User: The target is an Hpt domain-containing protein from Alphaproteobacteria.

Target sequence: MAIASLARPESRPDTTPPIDLVALAGNTLGNRDLEREVLRMFKAQSRSMMSRISSEMTPAVRSDLIHTLKGSARAVGALQVALVCEGIEAELAADHDPTLISLKQAVADANSYIEDLLDG

Starting nanobody, numbered sequentially along its chain: EVQLLESGGGEVQPGGSLRLSCAASGFTLDVLIESWYRQAPGKQREWVSVILMEGLTVYAESVKGRFTISRDNAKNTLYLQMSSLRAEDTAVYYCAKAVYRPGSISGRNDDYWGQGTLVTVKP

Folding the sequences together gives this model.
Amino acid sequence: MAIASLARPESRPDTTPPIDLVALAGNTLGNRDLEREVLRMFKAQSRSMMSRISSEMTPAVRSDLIHTLKGSARAVGALQVALVCEGIEAELAADHDPTLISLKQAVADANSYIEDLLDG
Amino acid sequence: EVQLLESGGGEVQPGGSLRLSCAASGFTLDVLIESWYRQAPGKQREWVSVILMEGLTVYAESVKGRFTISRDNAKNTLYLQMSSLRAEDTAVYYCAKAVYRPGSISGRNDDYWGQGTLVTVKP
């Protein structure tokens, strides 16, 4: 019987922390000062990118912006942000007009979590 | 076979400059973070600078304003331009890359390191 089966109901698998700290530590080679700088930079970049993505009307340029955000999210362990970006890329490739509600929420969740980590 | 090879180390006077290179070969994976680390004699290895996948750069406080990390994608080469060198910069410098593997939970299993290049700043 796995210990994970004893988790409280509100500890669902889809409520994992917005930043995968194990992935972040691996990608920053275990250095805490580097982790903090990378998180700070992602917060600033993601906010800028969300503004640009929201205002961009050209599908090809919008797709490039989403791709950039996806790569940055993977680097810092914001895996939910990256997952939503993949979905949006797929919709754009299928000539669909994606909504940004889930992306905005995922980025907001990641950045709120980052603020808590940095303010500590 | 994935390989990283550093070069450009050597002896330099205080205030001098050097450019380190890290040539990569055999990489077909998504590189997430590229880094320079250094290890002085008798000390623990410490990070110097990193460049994130989308070109964001981060520097250790001790090297800010003096060192610049960059990447030439056409040559698959990572650089560290060092200027205003000081005695405390004497160390073996290593490049490292963290790569993305789909399905990996930790992401750490794919860290690659070069063999290092020595930088000596003479008194």
């Amino acid at each position: 019987m796995a210990i994970a089966s004893l988790a409280r109901p509100e500890s669902r698998p889809d409520t994992t922390p917005p930043i995968d700290l194990v992935a972040l530590a691996g990608n920053t080679l275990g250095n805490r000062d580097l982790e903090r700088e990378v998180l700070r930079m992602f917060k600033a970049q993601s906010r800028s990118m969300m503004s640009r993505i929201s205002s961009e009307m050209t599908p090809a340029v919008r797709s490039d912006l989403i791709h950039t955000l996806k790569g940055s999210a993977r680097a810092v362990g914001a895996l939910q942000v990256a997952l939503v970006c993949e979905g949006i890329e797929a919709e754009l490739a299928a000539d669909h007009d994606p909504t940004l509600i889930s992306l905005k929420q995922a980025v907001a969740d990641a950045n709120s979590y980052i603020e808590d980590l940095l303010d500590g | 076979e994935v390989q990283l090879l550093e070069s450009g180390g050597g002896e330099v006077q205080p205030g001098g400059s050097l450019r380190l290179s890290c040539a990569a070969s055999g990489f077909t994976l998504d590189v997430l973070i590229e880094s320079w680390y250094r290890q002085a004699p008798g000390k623990q290895r410490e990070w110097v600078s990193v460049i994130l996948m989308e070109g964001l750069t981060v520097y250790a406080e001790s090297v800010k304003g003096r060192f610049t990390i960059s990447r030439d994608n056409a040559k698959n080469t990572l650089y560290l331009q060092m200027s205003s060198l000081r005695a405390e910069d004497t160390a073996v410098y290593y490049c490292a890359k963290a790569v993305y593997r789909p399905g990996s939970i930790s992401g750490r299993n794919d860290d690659y390191w070069g063999q290092g290049t020595l930088v000596t700043v003479k008194p």

Advisor: All structures here, and all verdicts on whether binding rises, falls or holds, are computed rather than measured.

User: Is L52Y in the binder bad news for binding?

Advisor: No, it is predicted to be neither good nor bad. In CDR2, tyrosine keeps leucine's contact with target V38 and adds A75, while binder W47 loses its hydrogen bond to target N31. The start remains the running best.

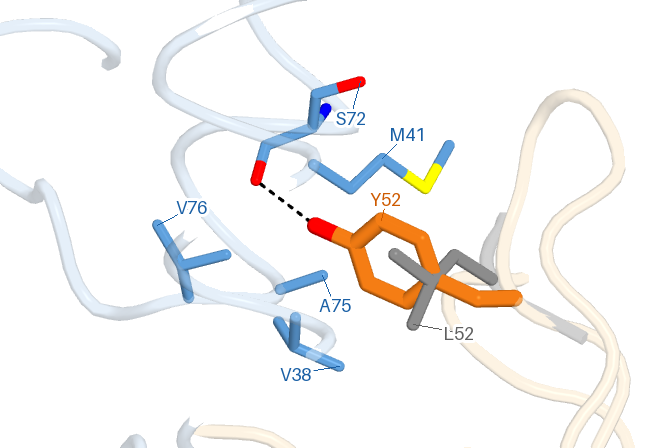
L52Y, old side chain gray and new orange, with target residues including V38 and A75 in blue. Each close-up shows one of several predicted models, with close polar atoms joined by dashes; the text goes by what most predictions agree on, which may be fewer bonds.

User: Is binding better after R108Y, or not?

Advisor: Not better; unchanged in the prediction. The CDR3 arginine grazes target V22 and G26, whereas tyrosine rests against V22, to no evident benefit. It is not kept.

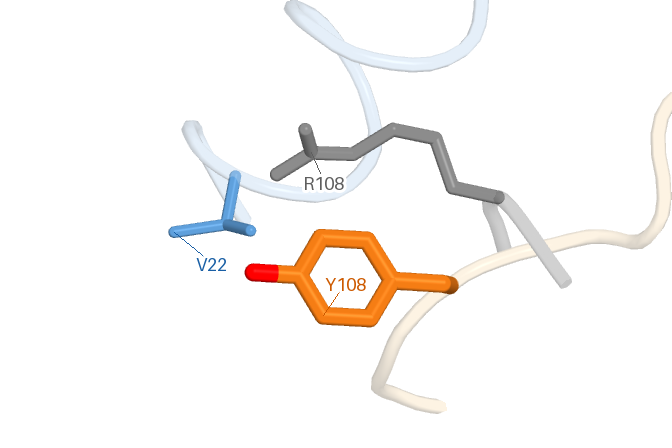
R108Y beside target V22, with the old binder overlaid on the new pose.

User: With V50F, E54H and D111Q, is binding tightened or loosened?

Advisor: Seemingly neither, as modelled. In CDR2, F50 reaches beyond target L34 to V38 and M41, and H54 meets target T68 as glutamate does. In CDR3, Q111 turns a faint contact into a hydrogen bond to the target's G26 backbone. Despite these additions, the start stays.

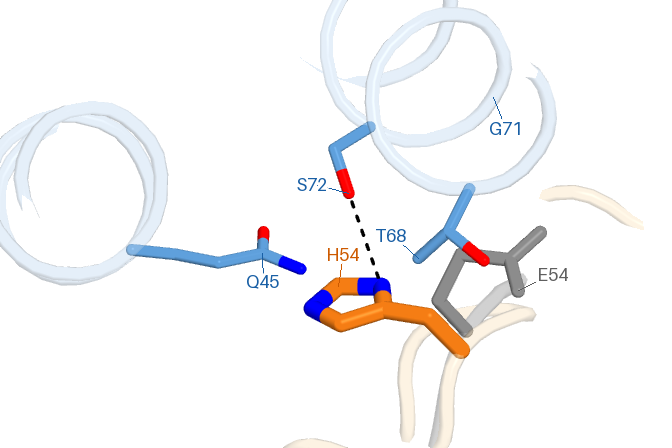
E54H with target Q45, T68, G71 and S72.

User: Would ordering V58G with N109G give me a better binder?

Advisor: Yes, a far better one by prediction, and the new running best. In CDR2, V58 lies against target L34 and E37, while glycine only skims E37 and M41. Binder W47 shifts from target N31 to E37, and binder V50 gains target M41, so removing the side chain may let its neighbours settle. Position 109 in CDR3 has no stable contact before or after, but the credit cannot be divided.

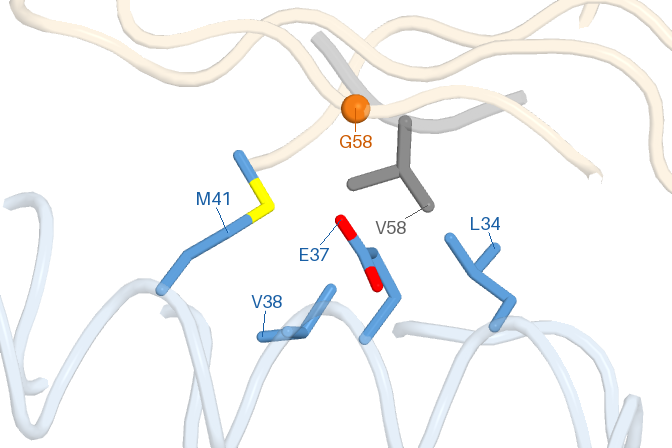
V58G with target L34, E37, V38 and M41.

User: Is L56Y bad news for binding?

Advisor: No, the computed result is about level, so leucine stays. This CDR2 leucine touches target M41 and Q45; tyrosine keeps only Q45, at no apparent cost.

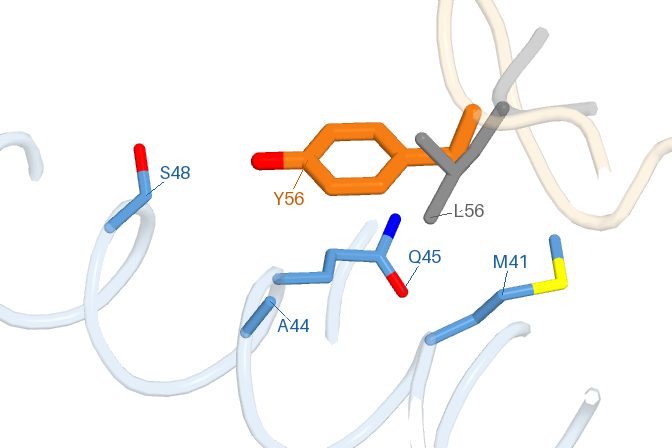
L56Y with target M41, A44, Q45 and S48.

User: Does binding improve after G58T, or not?

Advisor: It does not; it is predicted to worsen. Threonine replaces glycine's faint contacts with a hydrogen bond to target E37 and packing against M41. However, binder W47 returns to target N31 and binder V50 loses target M41, suggesting that a side chain here undoes the new fit. Glycine stays.

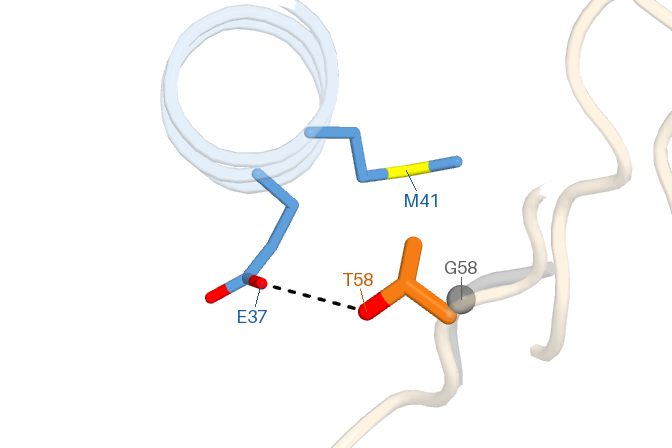
G58T with target E37 and M41.

User: Does L56F tighten or loosen binding?

Advisor: Neither, by the look of the prediction. Like tyrosine, phenylalanine holds target Q45 and gives up M41, while binder Y100 gains a hydrogen bond to target R74. The running best stands.

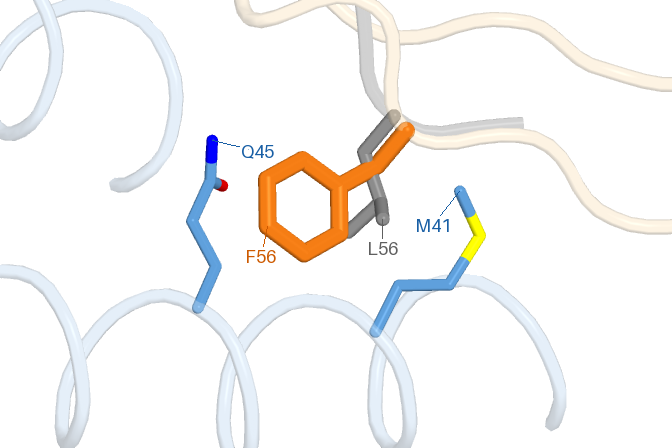
L56F with target M41 and Q45.

User: Would ordering L32Y, V50I and L56W together get me a better binder?

Advisor: No, a far worse one is expected. In CDR1, L32 lies against target R74 and A75; tyrosine leaves R74 and hydrogen-bonds to target N27. Binder I50 loses target M41, while binder W56 adds target S72. The extra bulk may disturb the fit, but no single substitution can be blamed, and none is kept.

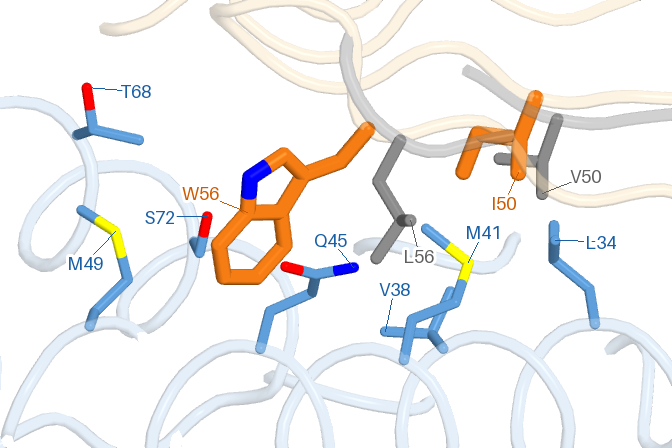
L56W and V50I with target residues including L34, M41, Q45 and S72.

User: Is L32E bad news?

Advisor: Yes, it is bad news for predicted binding, so leucine stays. Its packing against target R74 and A75 dwindles to glancing contacts, and binder Y100 also slips off R74. This spot seems to suit a nonpolar side chain better than a charge opposite to the arginine's.

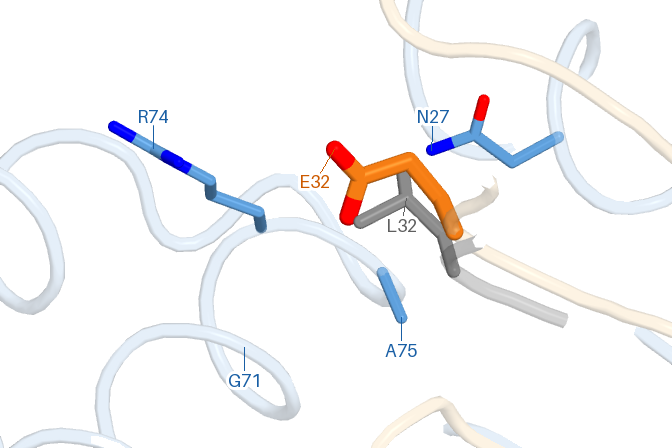
L32E with target N27, G71, R74 and A75.

User: Is binding better when L32E comes with I33V and D111M, or not?

Advisor: No, it is modelled as worse than the running best, and the set is dropped. Here E32 keeps target R74 and A75, its CDR1 neighbour V33 loses target V38, and M111 adds target N27 to L29. Placing a charge where leucine sat may again be costly, though this design does not isolate it.

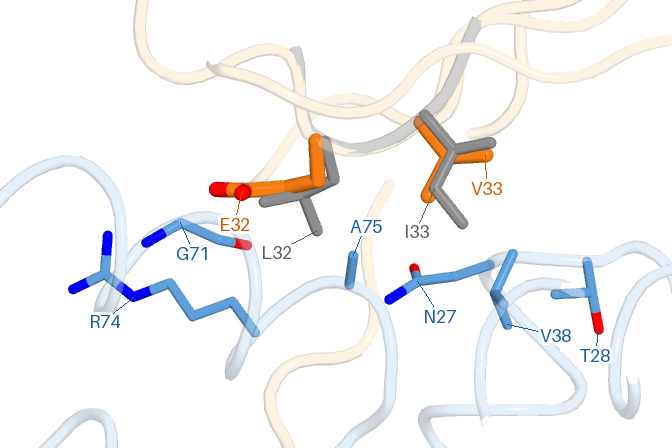
L32E and I33V with target residues including N27, V38, R74 and A75.

User: With L32Q and G58M, is binding tightened or loosened?

Advisor: Greatly loosened, going by the prediction, so neither is kept. The pair replaces the leucine against target R74 and A75 and the glycine near target E37 and M41. The binder cannot be placed reliably, so there are no new contacts to explain the result.

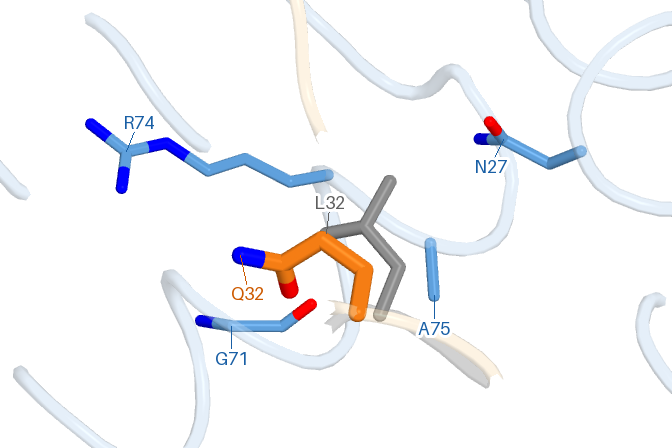
L32Q with target N27, G71, R74 and A75.

User: Would ordering S106N improve on what I have now?

Advisor: No, expect an equivalent binder. This CDR3 serine only brushes target D20, A23 and L79, and asparagine is similarly marginal beside D20 and L79. Serine stays.

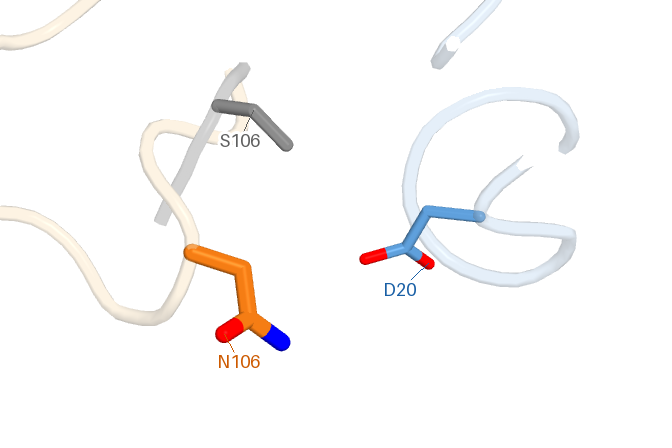
S106N near target D20, with the old binder overlaid on the new pose.

User: Is L52I bad news for binding?

Advisor: No, it is predicted to be good news, and joins the running best. Leucine here touches only target M41, whereas isoleucine also reaches V38 and A75. Branching nearer the backbone may suit this hydrophobic patch, even though binder E54 loosens from target T68.

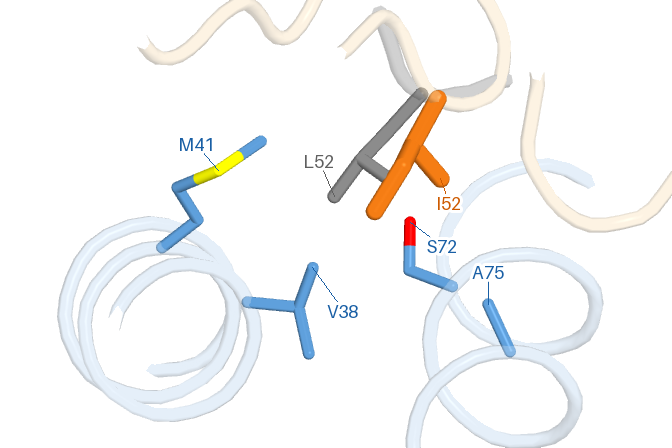
L52I with target V38, M41, S72 and A75.

User: Is binding better after Y100A, or not?

Advisor: Better, yes, as computed, and it carries forward. The CDR3 tyrosine leans on target R74, which alanine hardly reaches. Instead, the binder's S104 backbone hydrogen-bonds to R74, and binder I105 meets target R74 and A82. Removing the ring plausibly lets the loop move in.

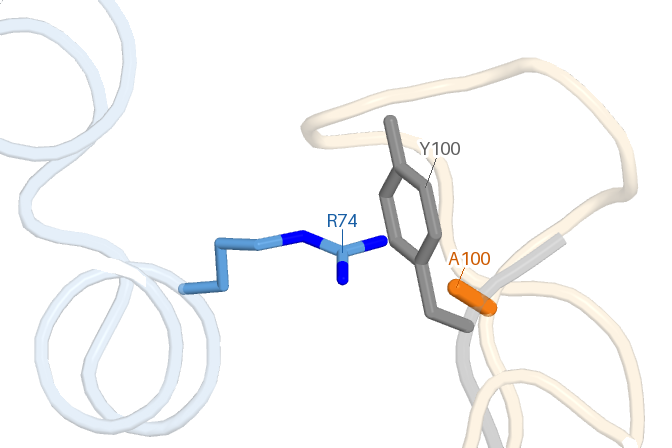
Y100A beside target R74.

User: With E54D, L56S and A98V, is binding tightened or loosened?

Advisor: Tightened, by the look of the model, and all three enter the running best. Where E54 grazes target T68, the shorter D54 meets target Q45 and hydrogen-bonds to S72. Binder S56 keeps target Q45 but loses M41, and V98 in CDR3 adds target L29 to N27. Both polar fit and nonpolar packing may contribute.

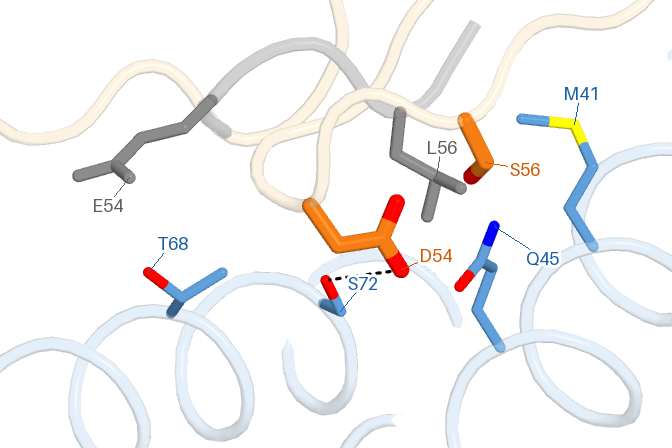
L56S and E54D with target M41, Q45, T68 and S72.

User: Would ordering I52L, I105T and R108V give me a better binder?

Advisor: No, an equivalent one is predicted, so none is adopted. Either residue at 52 touches target M41. Threonine loses I105's contacts with target K70, R74, A82, L83 and E86, and V108 trades a hydrogen bond to target G26 for packing against A23. The binder's G107 backbone gains a hydrogen bond to target N27, but the contacts do not clearly explain why the losses cost so little.

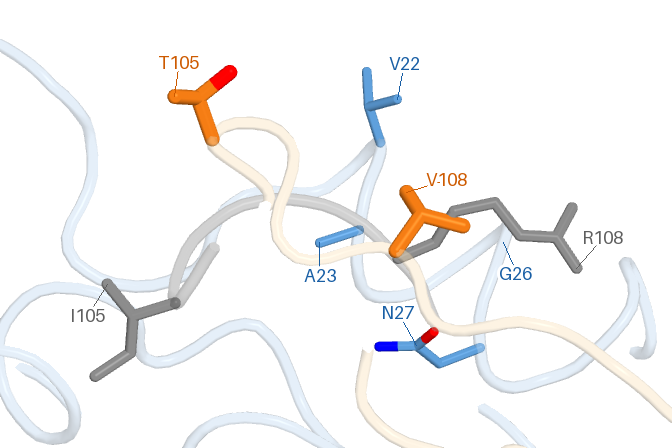
I105T and R108V with target V22, A23, G26 and N27, the old binder overlaid on the new pose.

User: Which design is best overall, and what does this target want?

Advisor: The best carries L52I, E54D, L56S, V58G, A98V, Y100A and N109G. It is predicted to bind far better than the start, with a confidently modelled interface.

Its sequence: EVQLLESGGGEVQPGGSLRLSCAASGFTLDVLIESWYRQAPGKQREWVSVIIMDGSTGYAESVKGRFTISRDNAKNTLYLQMSSLRAEDTAVYYCAKVVARPGSISGRGDDYWGQGTLVTVKP

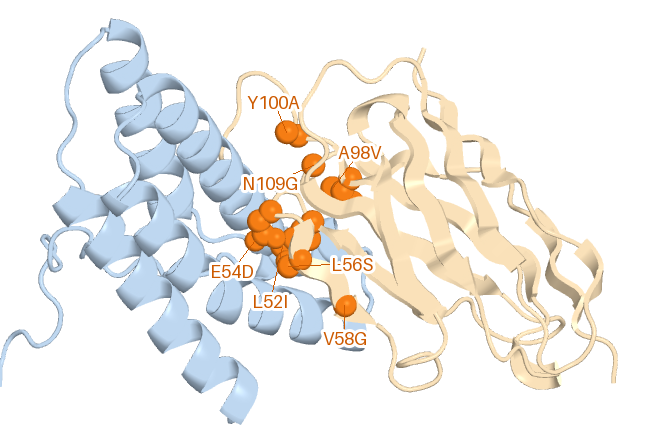
The whole final complex, target pale blue and binder pale orange, with side chains that differ from the start as orange spheres.

The predictions favor moderately sized nonpolar side chains at binder L32, against target G71, R74 and A75; at I33, against target N27 and A75; and at V50 and I52, against target M41. The binder's framework supplies aromatics, with W47 on target L34 and E37, and Y37 and W113 on target L29.

They also favor leaving room on the binder: glycine at 58, and alanine at 100, with the nearby CDR3 backbone hydrogen-bonding to target R74. Short polar D54 and S56 by target Q45, together with V98 on target L29, are supported only as a group.

They weigh against glutamate at binder position 32, threonine at 58, and the combinations that replace L32. Aromatics at 52, 56 or 108 bring no predicted gain, and extra contacts alone are a poor guide to a better design.